The target is a DoxX family protein from Pseudomonas. Its binding site is a mostly helical, nonpolar surface with a small polar patch near one end.

Target sequence: MFSSEMFNLAGRVLVTGYFLWATAFNLKAREEHQMHFASLGLPLAMLWHPLGLALQCSGAILLLIDRTAIWGGFMLIGFTLCADMLYHRFWSIDDPQERTNQKLCLYEHLALCGGMLGLMAPHF

The starting design is a 75-residue minibinder: SEMLIMLYVLLGALKFMRDYLEEDLEKFRKEKAENPDDDDEELDKNIEELEYLIDVLEKLIVEVEKMIRIEIAHQ

Here is the predicted structure of the unmutated complex.
């Protein structure tokens, strides 16, 4: 028999799996991300990529654990929104096709954040 | 306990970040050693920043390890 607890856990497993995959993918693209952060002119530029990876991975692990799921969810939402402000600035893009691609990515990330809020709700 | 879970995850994150930056530091130090006659202020600045960040991370790791021992002793 399916229960709300089983659906909640399955959703958290899928979201955690996605973020762990994304962490590995972004680690493999290390030099690209290091160059991007350097181009932004942020202080301590070399820290931001490993900090982002650590936050993404840690949040994904915490989301999977019932007792810490709320904290994992907030960490992943915070990570996703910050990454969007740094990587998906579609309002600054001149090429129409690239602008549309980045806007779509941002909207998908907002929908993901909404889904994560739903997954967190029973753990309050 | 929730506190132990959070402390172990934090410890893992700090160790990952330290190891990551140590790889970057090794690369920059190798570049400097291979080009000893170059006066590269940007390279020197990057090395100094990495050395500082790694030192901070190592100190934080020690503090978190201490907090874990205290938390286990209170269980």
């Amino acid at each position: 028999m399916f229960s709300s607890e089983m659906f909640n856990l399955a959703g958290r497993v899928l979201v955690t799996g996605y973020f762990l995959w994304a962490t590995a993918f972004n680690l493999k693209a290390r030099e690209e991300h290091q160059m991007h952060f350097a181009s932004l002119g942020l202080p301590l530029a070399m820290l931001w990529h490993p900090l982002g990876l650590a936050l993404q991975c840690s949040g994904a692990i915490l989301l999977l654990i019932d007792r810490t799921a709320i904290w994992g969810g907030f960490m992943l939402i915070g990570f996703t929104l910050c990454a969007d402000m740094l990587y998906h600035r579609f309002w600054s893009i001149d090429d129409p096709q690239e602008r549309t691609n980045q806007k779509l990515c941002l909207y998908e990330h907002l929908a993901l954040c909404g889904g994560m809020l739903g997954l967190m709700a029973p753990h309050f | 306990s929730e506190m132990l879970i959070m402390l172990y995850v934090l410890l893992g994150a700090l160790k990952f970040m330290r190891d990551y930056l140590e790889e970057d530091l090794e690369k920059f130090r190798k570049e400097k050693a291979e080009n000893p006659d170059d006066d590269d202020e940007e390279l020197d600045k990057n090395i100094e920043e990495l050395e500082y960040l790694i030192d901070v991370l190592e100190k934080l790791i020690v503090e978190v390890e201490k907090m874990i021992r205290i938390e286990i002793a209170h269980q």

At the start, the binder's first helix runs from target I65 and T68, past P50, to the polar patch of R30, Q34 and H49. Its second helix meets target M46 and L47. All structures and binding effects here are computed predictions, not measurements. Each candidate changes the binder and is compared with the parent, the best design so far.

What verdict would you give F16A for binding the target?

Result: Unfavourable; predicted binding drops sharply. In the parent, F16 on the first helix nestles among target L27, P50, L53 and A54. With alanine, the binder cannot be placed reliably, probably because a methyl group leaves this nonpolar hollow largely empty.

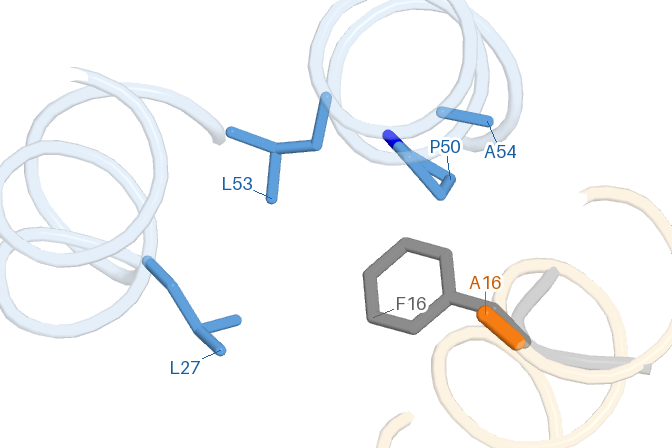
F16A on the parent's pose, with the old side chain in gray, the new one in orange, and target L27, P50, L53 and A54 in blue. In every panel, a dashed line is a polar contact in that particular model; the description keeps to bonds found in a majority of the models.

Which label fits M6W: beneficial, detrimental or neutral?

Result: Strongly detrimental to predicted binding. Binder M6, early in the first helix, rests against target L62 and T68, whereas the candidate has no dependable binding mode. A rigid indole may be too bulky where flexible methionine fits.

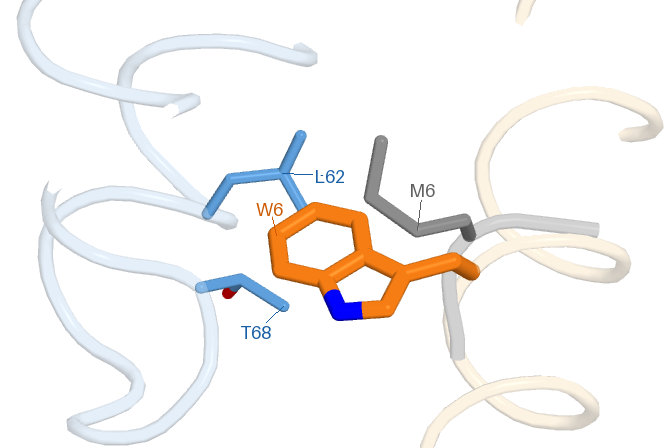
M6W on the parent's pose, beside target L62 and T68.

Is the target predicted to be bound less tightly after V9L/L21P?

Result: Yes, far less tightly in the model. The binder shifts position: residue 9 loses target S58 and L62, and residue 21, which grazed target M46, L47 and P50, now meets W91. Leucine could crowd the interface and proline could kink the first helix, but their effects cannot be separated.

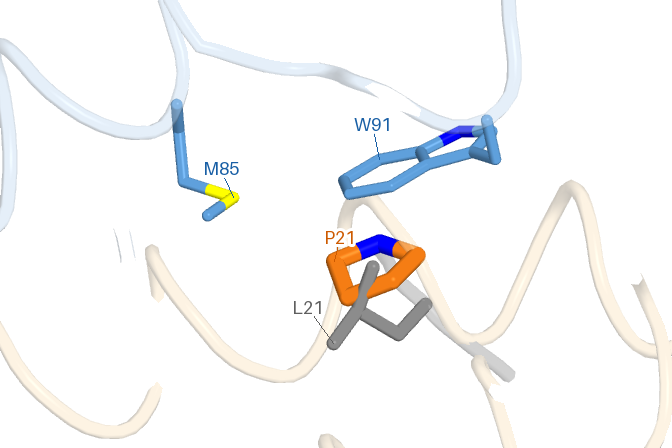
L21P with the parent laid onto the new pose, near target M85 and W91.

If we make D24Q, do we lose predicted affinity?

Result: Yes, predicted affinity falls steeply. Binder D24, on the first helix, forms a salt bridge with target R30 and a hydrogen bond to Q34. Glutamine can still hydrogen bond but is longer and uncharged, which may be why no convincing complex emerges.

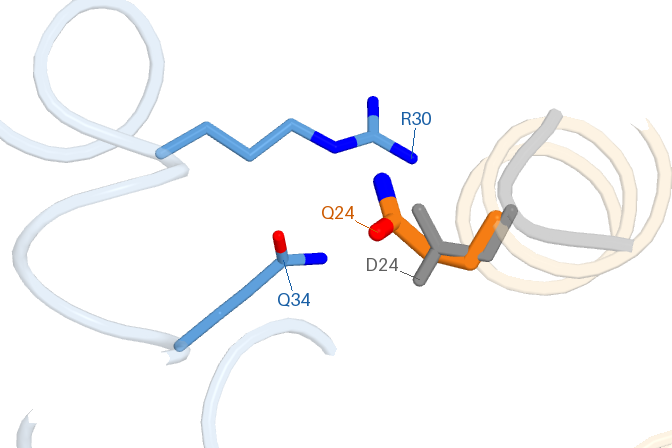
D24Q on the parent's pose, beside target R30 and Q34.

What is your verdict on M17L/N46Q?

Result: Unfavourable; predicted binding goes down. Binder residue 17, on the first helix, still touches target P50, L51 and A54, and binder residue 46, on the second, still touches target M46. Both changes keep their chemical class and their partners, so the contacts do not explain the loss.

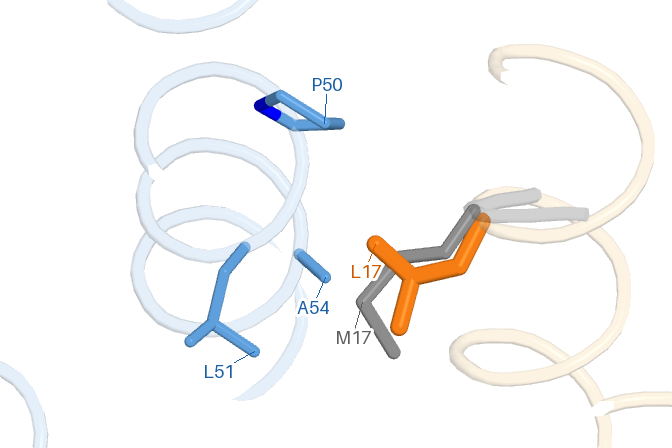
M17L beside target P50, L51 and A54.

Is E49D/V62P beneficial, detrimental or neutral?

Result: Beneficial to predicted binding, and this candidate becomes the parent. Both changes are in the second helix. The shorter acid at 49 lies against target L44 instead of M46, while position 62 has no lasting target contact before or after. Either the new packing or a proline-induced adjustment of the helix could be responsible.

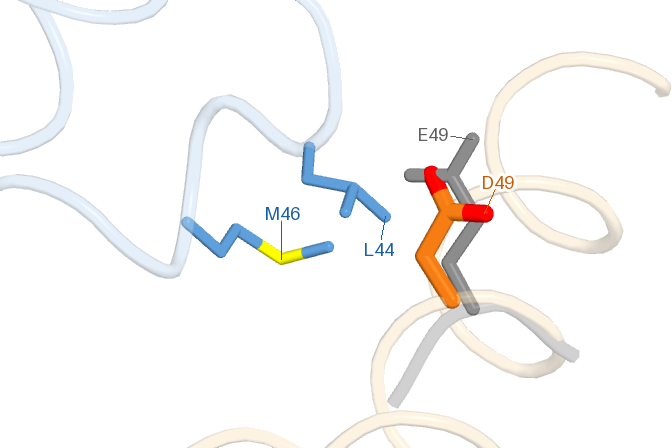
E49D beside target L44 and M46.

Should we expect looser binding after E2A?

Result: Yes, modelled binding is much looser. In the parent, E2 at the start of the first helix lies against target R67. Alanine keeps no consistent contact, and the binder sits differently, suggesting that glutamate helps position this end of the helix.

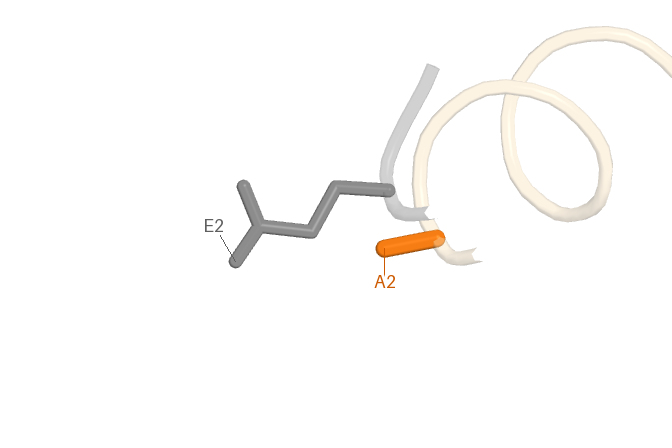
E2A with the parent laid onto the new pose and no target residue close enough to draw.

Does F16Y cost us predicted affinity?

Result: Yes, computed affinity falls a long way. The parent's F16 touches target L27, P50 and L53, but the candidate's placement is uncertain. Tyrosine adds only a hydroxyl, which may be costly to bury among nonpolar side chains.

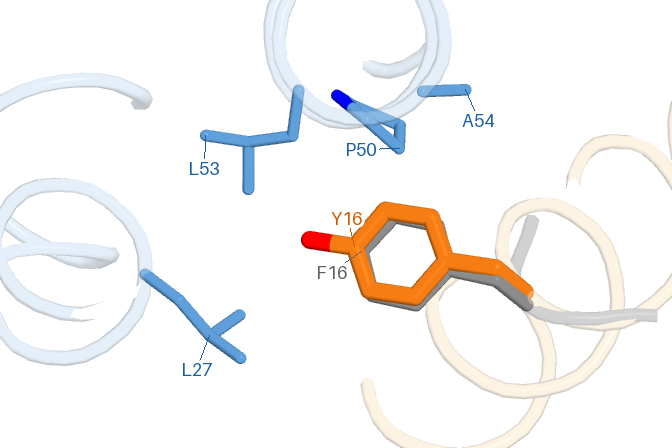
F16Y on the parent's pose, among target L27, P50, L53 and A54.

How would you judge D24E for binding the target?

Result: Very unfavourable; predicted binding plunges. Glutamate retains the charge that binder D24 presents to target R30 and Q34, yet no reliable complex results. Charge alone appears insufficient, and the extra methylene may spoil the geometry of the salt bridge and hydrogen bond.

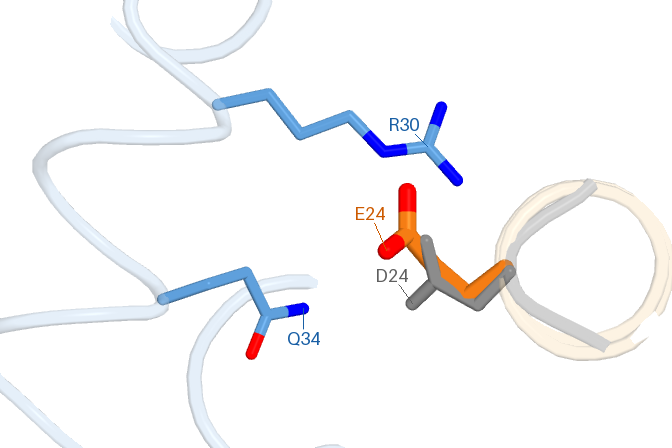
D24E on the parent's pose, beside target R30 and Q34.

Which label would you choose for E2K?

Result: Detrimental, with a large predicted loss. Binder E2 contacts target R67, so lysine would put a positive charge beside another. Repulsion could explain why the binder no longer settles, although the alanine result suggests that simply losing glutamate also matters.

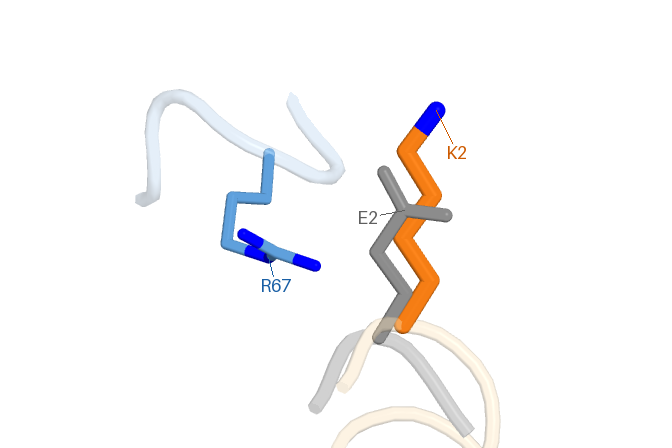
E2K beside target R67.

Will modelled binding be less tight after E63K?

Result: No, it is predicted to be tighter, and the change is carried forward. Neither side chain at this second-helix position consistently reaches the target, but binder Y52 gains a contact with target L44. The charge reversal may act indirectly, by altering how the helix sits.

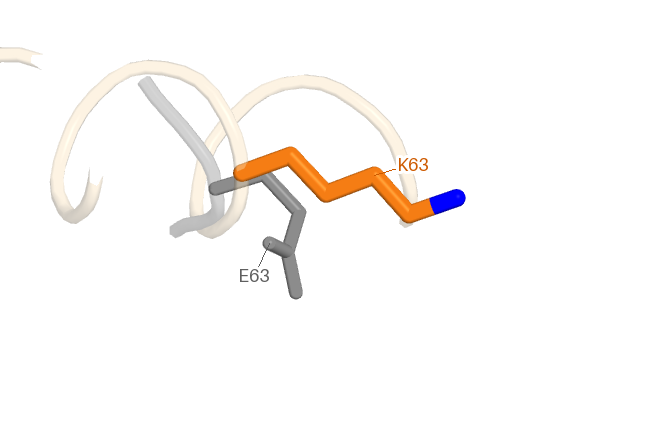
E63K, with no target residue close enough to draw.

If we make R69E, do we lose predicted affinity?

Result: No, predicted affinity is roughly kept, and the parent stays. Position 69, late in the second helix, makes no stable target contact with either charge, which fits the lack of effect.

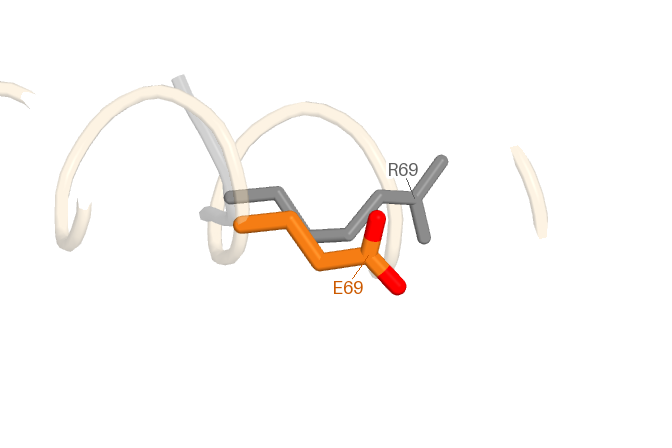
R69E, with no target residue near enough to show.

What verdict would you give F16V?

Result: Unfavourable; predicted binding goes far down. This parent's F16 leans on target P50 and L53, while the candidate has no well-defined placement. Valine is nonpolar but short and branched, so hydrophobicity without the ring's reach seems inadequate.

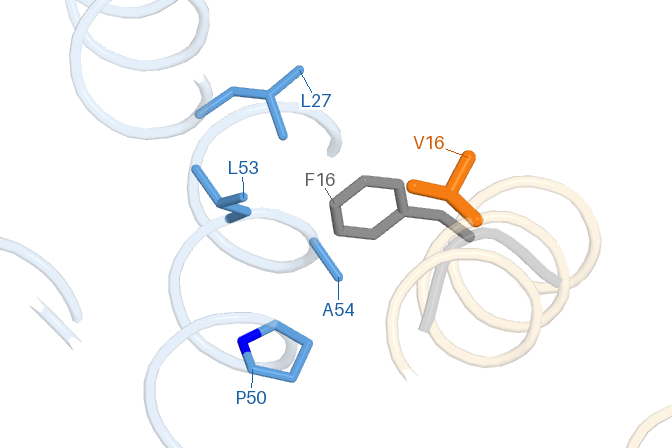
F16V among target L27, P50, L53 and A54.

Would you call D24V/N46S beneficial, detrimental or neutral?

Result: Highly detrimental in the prediction. Valine cannot reproduce binder D24's polar bonds to target R30 and Q34, and serine shortens the side chain that touched target M46. No trustworthy complex is found. The earlier changes at 24 make valine a suspect, but it is not tested alone.

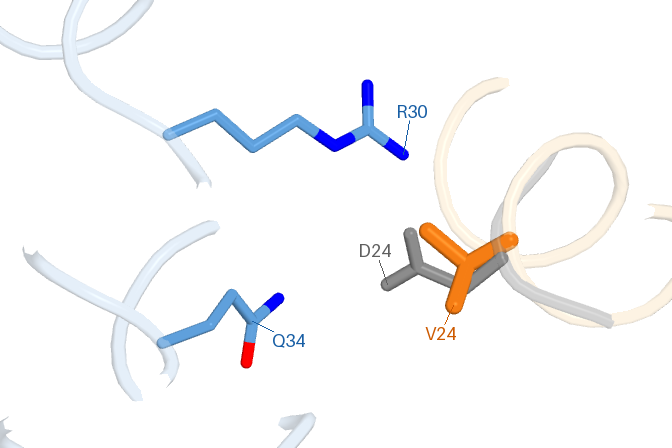
D24V on the parent's pose, beside target R30 and Q34.

On the current parent, is the target predicted to be bound less tightly after F16Y?

Result: Yes, far less tightly in the model. This time tyrosine keeps target P50 and L53 and adds A54, while binder L21 loses target P50. Accommodating the hydroxyl may disturb packing further along the helix.

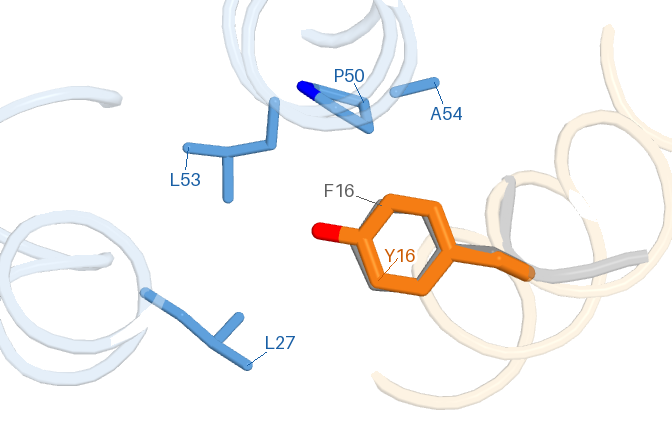
F16Y among target L27, P50, L53 and A54.

Do we give up predicted affinity with E2M?

Result: Yes, predicted affinity falls sharply. In this parent, E2 only brushes target R67 and T68. Methionine settles against T68, but binder L21 loses target P50 and binder D24 loses its hydrogen bond to target Q34. The local contact seems to come at the expense of the helix's other end.

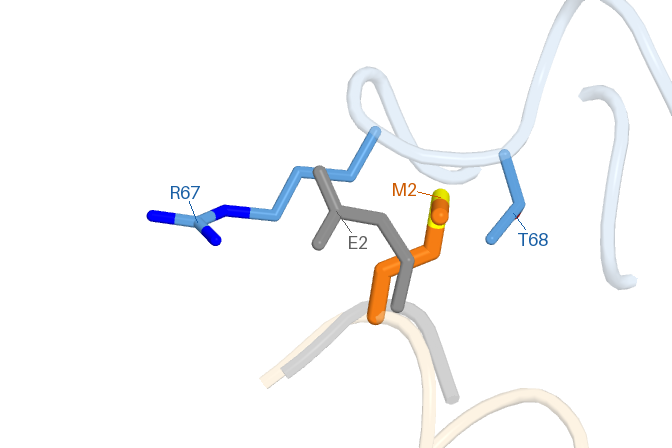
E2M beside target R67 and T68.

What is your verdict on L21I?

Result: Unfavourable; predicted binding drops greatly. Binder L21 rests on target P50, and with isoleucine the binding mode becomes uncertain. The two side chains are the same size, so branching next to the backbone probably suits this spot poorly.

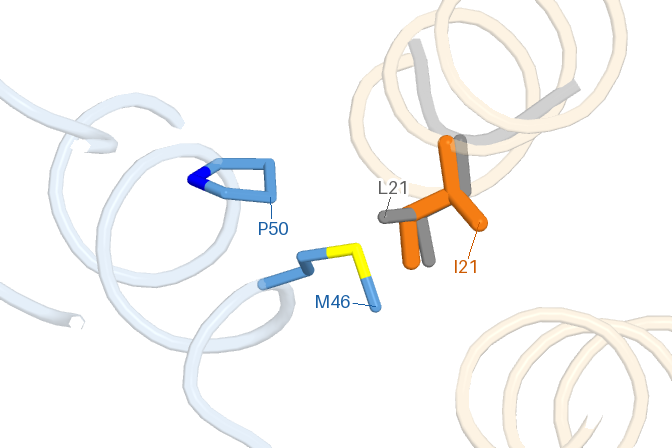
L21I on the parent's pose, beside target M46 and P50.

Which label fits L50T: beneficial, detrimental or neutral?

Result: Beneficial to predicted binding, so this becomes the parent. Binder L50, on the second helix, presses against target M46, which threonine only skims. Target M46 also loses binder N46 but gains binder L21. The smaller residue may let that methionine settle against the first helix.

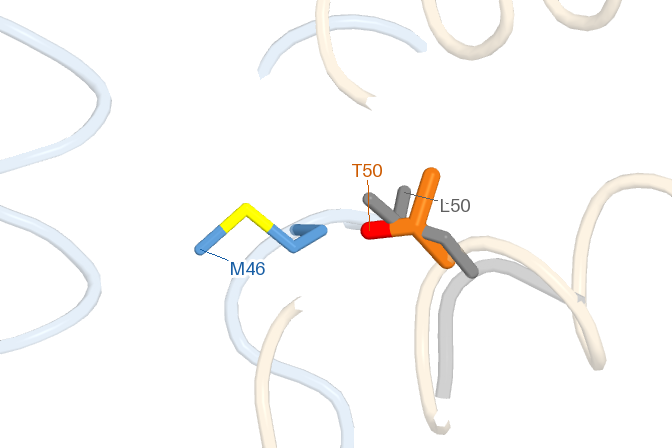
L50T beside target M46.

Should we expect the target to be bound less tightly after E2A/D49P?

Result: Yes, predicted binding is weaker, and the parent stays. Its E2 hydrogen bonds to target W71, whereas alanine just grazes target R67 and T68. Binder residue 49 moves from target L44 to M46, and binder M6, F28 and Y52 lose target L62, M46 and L44, respectively. Either change could contribute to this loosening.

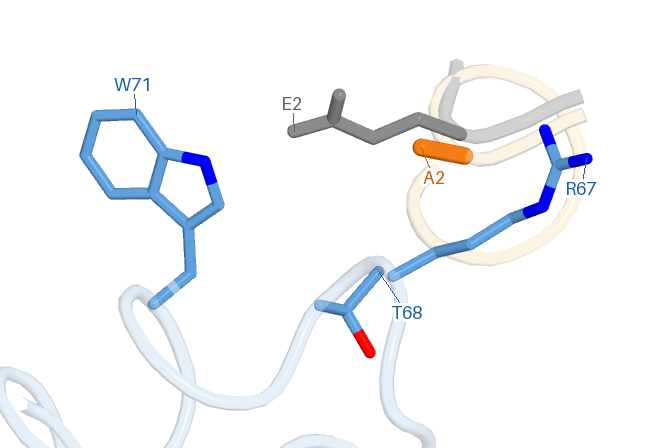
E2A near target R67, T68 and W71.

The best design carries E49D/L50T/V62P/E63K. It has a confidently modelled interface and is predicted to bind far better than the start.

Its sequence: SEMLIMLYVLLGALKFMRDYLEEDLEKFRKEKAENPDDDDEELDKNIEDTEYLIDVLEKLIPKVEKMIRIEIAHQ

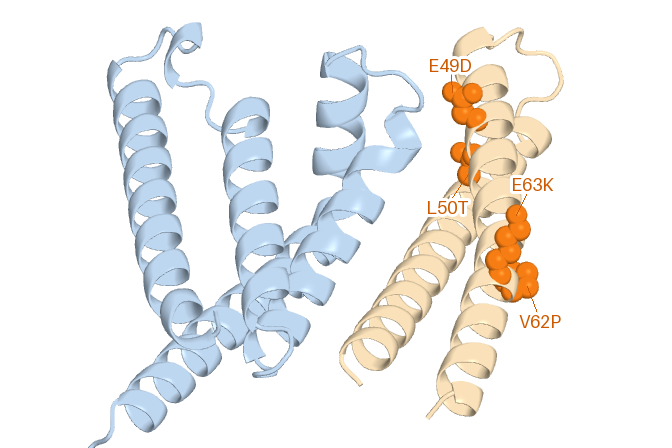
The whole final complex, with the target in pale blue, the binder in pale orange, and side chains that differ from the start as orange spheres.

So what does this target want from a binder? The predictions favor a closely fitted first helix. Binder position 16 does best with phenylalanine against target L27, P50, L53 and A54, and position 24 with aspartate against target R30 and Q34. Leucine suits position 21, over target M46 and P50. Near the binder's N terminus, methionine beats tryptophan at 6, and glutamate beats every replacement tried at 2, even though its target partner varies between models.

Binder I5, V9 and M17 add nonpolar packing, Y20 hydrogen bonds to target R30, Q34 and H49, and E23 forms a salt bridge with target R30. None of these is changed alone, so their importance is inferred from the structure.

All the retained changes lie in the second helix. The predictions favor threonine over leucine at 50, lysine at 63, and D49 with P62 as a pair, together with closer engagement of target L44 and rearranged packing around target M46. They argue against shrinking or hydroxylating binder F16, lengthening or neutralizing D24, and moving the branch of L21: at these positions, even a conservative change brings a large predicted loss.